# Antibody replacements against a DUF4313 domain-containing protein

The target was a DUF4313 domain-containing protein from Mammaliicoccus sciuri.

Target sequence: MLKVKFMNNEFELVKAKYNNGRLAILLAEEMDGMKMIAESISVNIPEARFFREMSGEDCENDCFVDHVDGFEYDEVIEWLLENDLIEPLKHFQAFGFAKSGFNNYIAVRFKEDKLKLMEDY

Starting antibody Fv, numbered sequentially along each chain: VH: QVQLVESGGGVVQPGRSLRLSCAASGFTLRDDVMHWVRQAPGKGLEWVAVMVMFFNVADYVDSVKGRFTISRDNSKNTLYLQMNRLRAEDTAVYYCARSVLDDPDSDDPQLVLSIKVWGQGTTVTVSS VL: DIQMTQSPSSLSASVGDRVTITCRASQGIYIFLGWYQQKPGKAPKRLIYAASNLDSGVPSRFSGSGSGTEFTLTISSVQPEDFVTYYCLQFLEESLTFGGGTKVEIK

Every structure and binding effect described here was predicted by computation, not measured.

## Step 1: heavy-chain L101S and light-chain E94H

Heavy-chain L101S with light-chain E94H was expected to reduce affinity, so the starting sequence remained the working design. Leu101 in CDR-H3 had packed against the target's strand residue Phe97, and Glu94 in CDR-L3 had lain against target His91, hydrogen-bonding to it through its own backbone. Serine offers little to an aromatic ring, but the variant could not be placed reliably and neither replacement could be blamed individually.

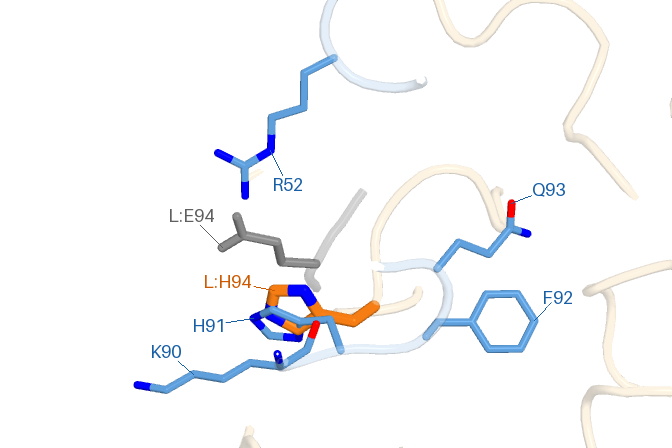
Light-chain E94H near target His91 and Phe92, laid onto the earlier pose, with the old side chain gray, the new one orange and the target blue. Throughout, dashed lines are the polar contacts of just the one model drawn; the text follows the consensus of the predictions, so the two can differ.

## Step 2: heavy-chain Q110N

Heavy-chain Q110N was expected to enhance affinity greatly and entered the working design. In CDR-H3, Gln110 had touched target Met54 and hydrogen-bonded to the backbones of target Arg49 and Phe97. Asparagine kept the Met54 contact and the Arg49 bond, lost the Phe97 bond, and added packing against Ala48 and Arg49. The shorter amide probably fitted more snugly beside this target loop.

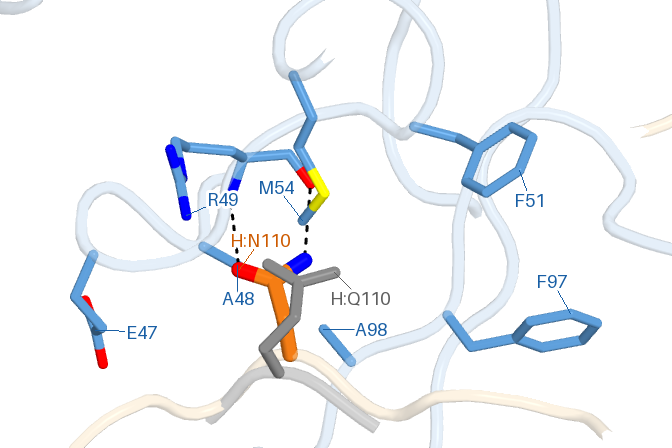
Heavy-chain Q110N with target Ala48, Arg49, Met54 and Phe97.

## Step 3: heavy-chain S114G

Heavy-chain S114G brought a large expected reduction in affinity and was dropped. Ser114 had only grazed target Phe92, and the variant had no dependable pose. So slight a contact hardly explained the loss; glycine may have loosened CDR-H3.

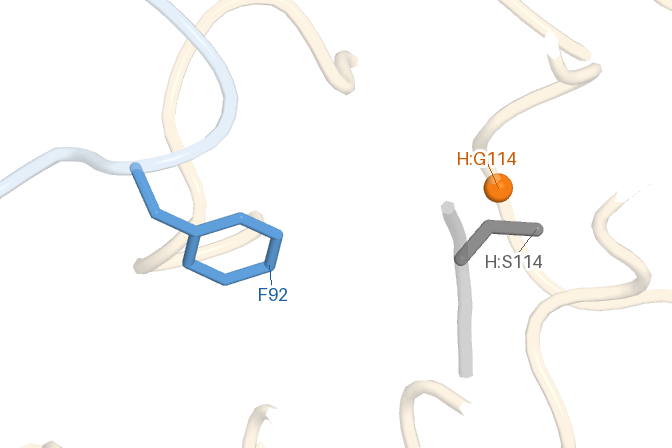
Heavy-chain S114G beside target Phe92.

## Step 4: heavy-chain N56Q and L111F

Together, heavy-chain N56Q and L111F were expected to reduce affinity sharply, and neither was kept. Asn56 in CDR-H2 had merely brushed target Glu78. Leu111 had made a main-chain hydrogen bond with target Phe97 while packing against Phe97, Ala98, Lys99 and Asn104. A phenyl ring might have crowded that strand surface, although the pairing and the uncertain pose left this unproven.

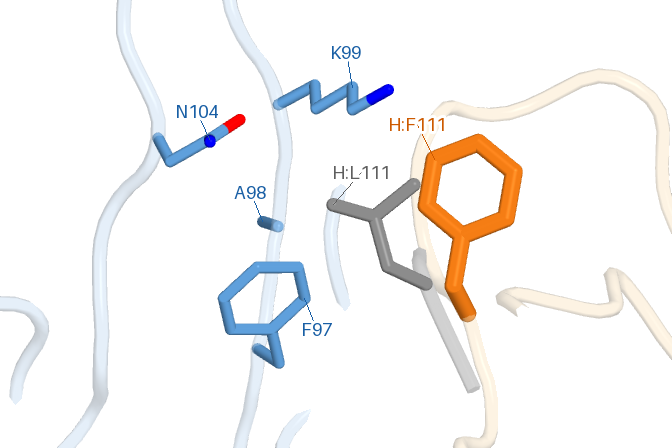
Heavy-chain L111F with target Phe97, Ala98, Lys99 and Asn104.

## Step 5: light-chain F32E

Light-chain F32E was expected to reduce affinity, leaving the working design unchanged. Phe32 in CDR-L1 had packed against Phe51 in a target helix. Glutamate still reached that ring, but a carboxylate was presumably a poorer partner for its nonpolar surface.

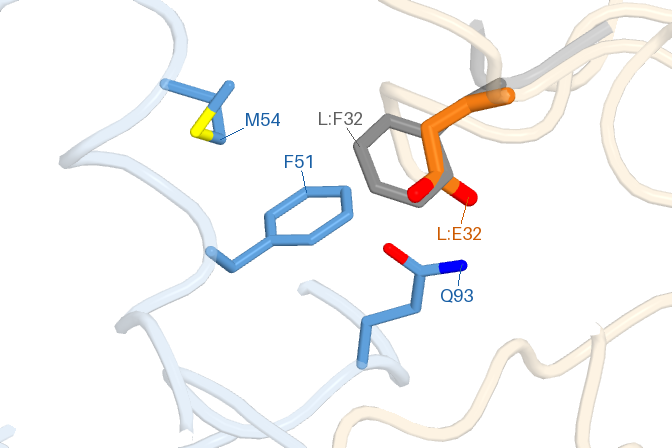
Light-chain F32E with target Phe51, Met54 and Gln93.

## Step 6: heavy-chain D108N and S114I

With heavy-chain D108N and S114I, affinity was expected to fall steeply, and the pair was discarded. Asp108 had formed a salt bridge with target Arg49, which neutral asparagine could not supply, while isoleucine added bulk where Ser114 had skimmed target Phe92. No credible pose emerged, and either change could have been responsible.

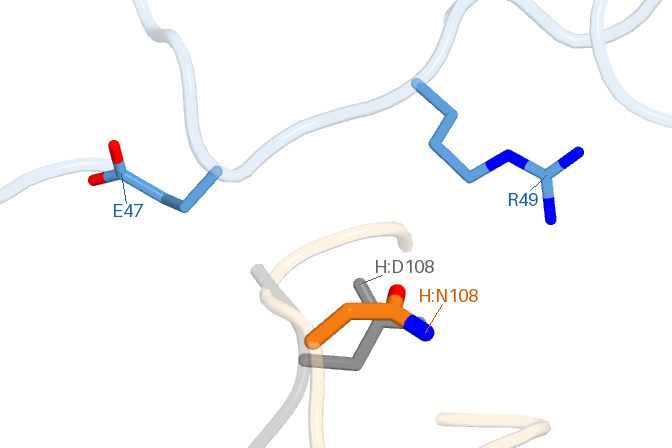
Heavy-chain D108N near target Glu47 and Arg49.

## Step 7: heavy-chain P109L

A large reduction in affinity was expected from heavy-chain P109L, which was set aside. Pro109 had rested against target Glu47, Ala48 and Lys99 and made a main-chain hydrogen bond with Lys99. The leucine variant's placement was uncertain. Proline's ring probably held CDR-H3 in a shape suited to meeting the target strand.

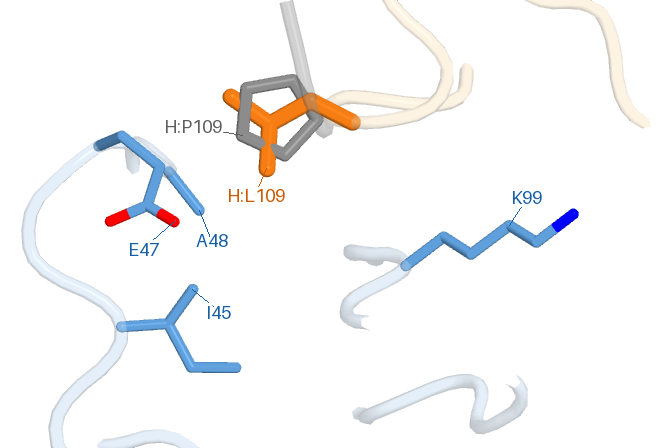
Heavy-chain P109L with target Ile45, Glu47, Ala48 and Lys99.

## Step 8: heavy-chain L111D and light-chain L96V

Heavy-chain L111D combined with light-chain L96V was expected to reduce affinity and was not retained. Leu111 had covered the target strand around Phe97, and Leu96 had packed against target Phe92. Neither new residue held a steady contact, and the antibody shifted, bringing heavy-chain Asp31 into a salt bridge with target Lys99. That apparently did not compensate for losing the leucines' nonpolar packing.

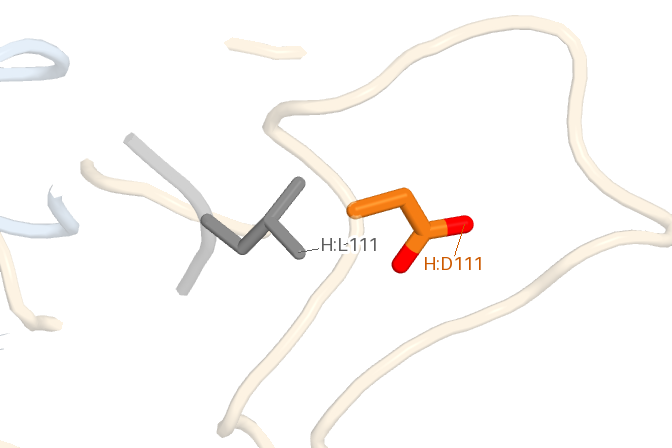
Heavy-chain L111D, with the old binder laid onto the new pose and no target residue close enough to draw.

## Step 9: heavy-chain V52I and light-chain L92F

Heavy-chain V52I and light-chain L92F were expected to enhance affinity substantially, and both joined the working design. Heavy-chain position 52 had no consistent target contact before or after. Light-chain Phe92 packed against target Phe51, as leucine had, and heavy-chain Asn110 gained a bond to the backbone of target Phe97. Ring-against-ring packing was a plausible benefit, though this step could not apportion the gain.

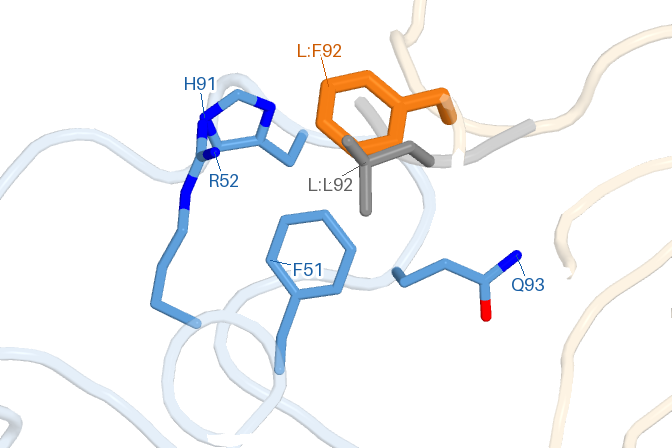
Light-chain L92F with target Phe51, Arg52, His91 and Gln93.

## Step 10: light-chain Y30K and E94Q

Light-chain Y30K with E94Q was expected to leave affinity about the same, so the working design stood. Position 30 exchanged tyrosine's packing on target Met54 for a hydrogen bond from lysine to the backbone of target Phe51. Position 94 moved its contact from target Lys90 to Leu89. Heavy-chain Arg30 also gained a salt bridge with target Glu75; gains and losses may have cancelled.

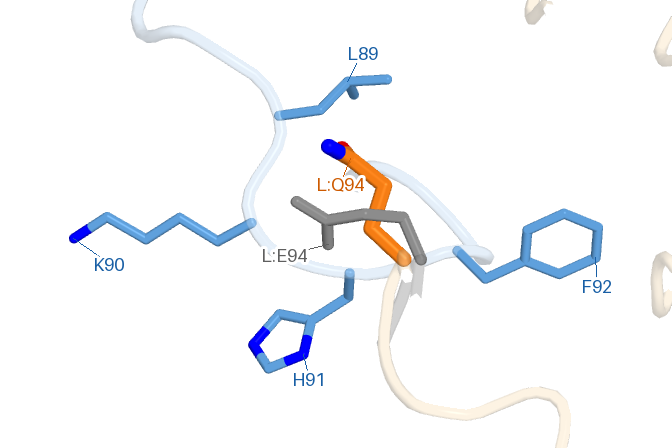
Light-chain E94Q with target Leu89, Lys90, His91 and Phe92.

## Step 11: light-chain L96N

Light-chain L96N was expected to reduce affinity markedly and was rejected. Asparagine still touched target Phe92, as leucine had, but set a polar amide against the ring, while heavy-chain Leu111 lost contact with target Asn104. Taken with step 8, this suggested that the position needed both leucine's reach and its nonpolar character.

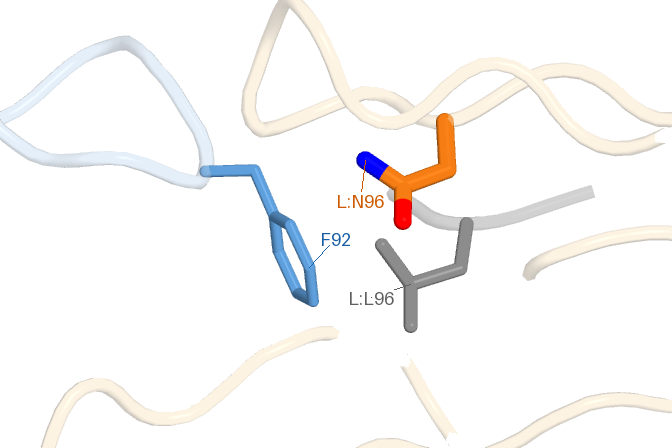
Light-chain L96N against target Phe92.

## Step 12: light-chain F91Y and F92S

For light-chain F91Y with F92S, the expected outcome was a large drop in affinity, and neither went forward. Tyr91 preserved phenylalanine's packing on target Phe92 and its backbone hydrogen bond to target Gln93. Ser92 lost the contact with target Phe51. That was the visible loss, but the added hydroxyl at position 91 could also have mattered.

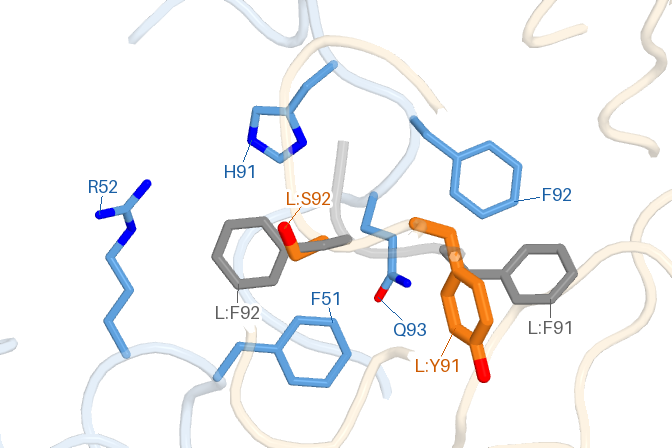
Light-chain F92S and F91Y with target Phe51, Phe92 and Gln93.

## Step 13: heavy-chain D108H and light-chain E93I

Heavy-chain D108H and light-chain E93I were expected to reduce affinity severely and were left behind. Asp108 by then only grazed target Glu47; histidine grazed both Glu47 and Arg49. Glu93 had brushed target His91 and Phe92, whereas isoleucine packed against target Arg52. The contacts gave no clear explanation, although removing acidic groups near target arginines may have been costly.

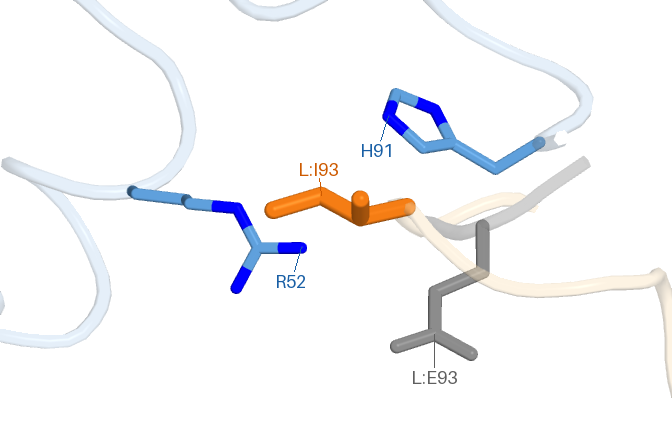
Light-chain E93I near target Arg52 and His91, with the old binder laid onto the new pose.

## Step 14: light-chain F91Y

On its own, light-chain F91Y was expected to reduce affinity greatly, and phenylalanine stayed. Phe91 had engaged target Phe92 and Gln93, but this variant yielded no trustworthy pose. The site probably accommodated an extra hydroxyl poorly, so the loss in step 12 could not simply be assigned to the serine.

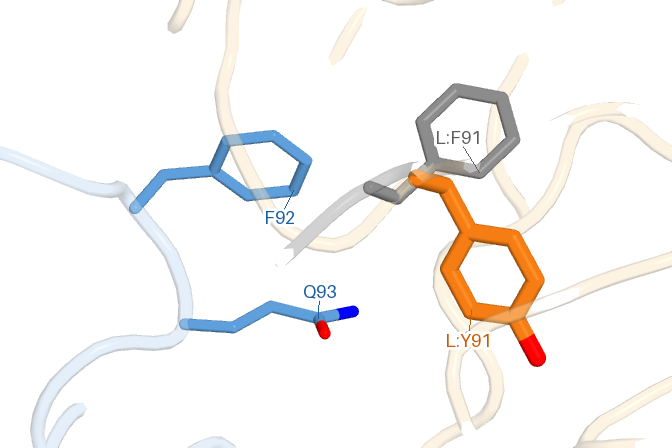
Light-chain F91Y with target Phe92 and Gln93.

## Step 15: light-chain F92Y

Reduced affinity was expected from light-chain F92Y, which was not adopted. Tyrosine kept the packing against target Phe51 and added a hydrogen bond to target Arg52. That bond may not have repaid the cost of stripping water from the hydroxyl.

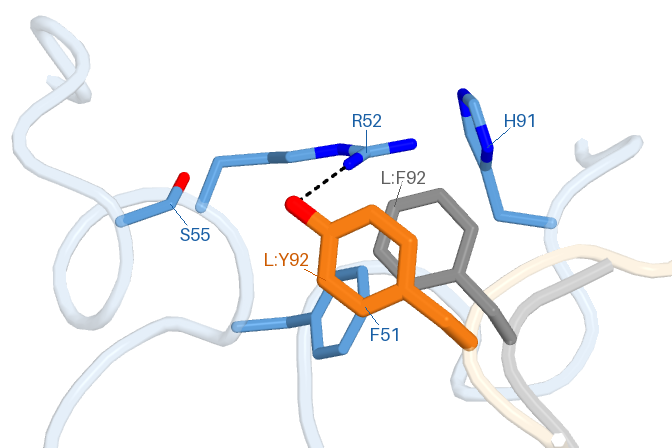
Light-chain F92Y with target Phe51, Arg52, Ser55 and His91.

## Step 16: heavy-chain D31S and light-chain E94N

Heavy-chain D31S with light-chain E94N was expected to enhance affinity, and both were kept. Asp31 in CDR-H1 had sat close to the like-charged target Asp74, which neutral serine only brushed. Asn94 exchanged glutamate's packing on target Lys90 for a hydrogen bond to the backbone of target Phe92. Heavy-chain Arg30 gained contacts with target Asp74 and Glu75, and heavy-chain Ile52 with target Leu89. Relieving the repulsion and adding the backbone bond could both have helped. The Arg30 and Ile52 contacts had also appeared in step 10 without net benefit.

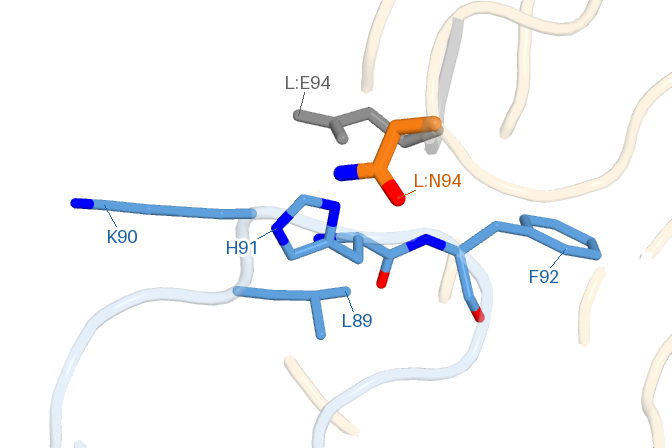
Light-chain E94N with target Leu89, Lys90, His91 and Phe92.

## The final design

The best design carried heavy-chain D31S, V52I and Q110N with light-chain L92F and E94N. It had a confidently modelled interface and was expected to enhance affinity greatly over the start.

Final sequence: VH: QVQLVESGGGVVQPGRSLRLSCAASGFTLRSDVMHWVRQAPGKGLEWVAVMIMFFNVADYVDSVKGRFTISRDNSKNTLYLQMNRLRAEDTAVYYCARSVLDDPDSDDPNLVLSIKVWGQGTTVTVSS VL: DIQMTQSPSSLSASVGDRVTITCRASQGIYIFLGWYQQKPGKAPKRLIYAASNLDSGVPSRFSGSGSGTEFTLTISSVQPEDFVTYYCLQFFENSLTFGGGTKVEIK

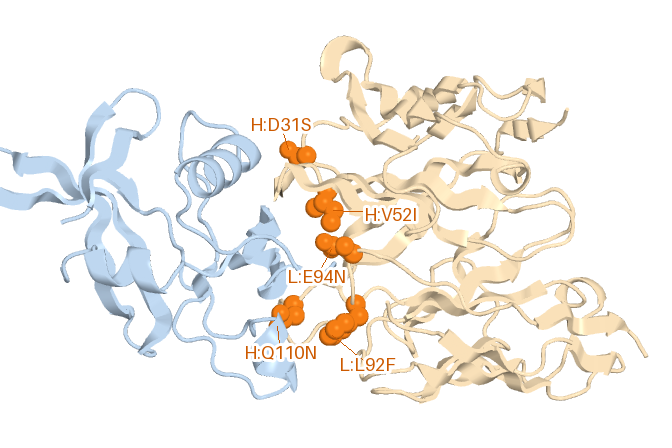
The whole final complex, with the target pale blue, the binder pale orange and side chains differing from the start as orange spheres.

## What the predictions favored

The predictions favored nonpolar side chains around the target's aromatic rings: light-chain Phe91 and Leu96 and heavy-chain Leu113 at target Phe92, and light-chain Phe32 and Phe92 at target Phe51. Heavy-chain Phe54 and Phe55, never varied, covered the hydrophobic patch including target Tyr73, Ile77, Leu81 and Ile106.

Along the target's Phe97–Lys99 strand, CDR-H3 was best served by rigid Pro109, the short amide of Asn110 and aliphatic Leu111, all making hydrogen bonds to the target backbone. At the margins, the best design placed heavy-chain Asp103 by target Lys99, heavy-chain Arg30 and neutral Ser31 by target Asp74 and Glu75, and light-chain Asn94 by the target Phe92 backbone.

The predictions argued against polar or charged replacements facing the target's rings, even tyrosine at light-chain positions 91 and 92, and against leucine at heavy-chain 109 or glycine at 114. Replacing heavy-chain Asp108 or Leu111 also fared poorly, though each was tested only in pairs.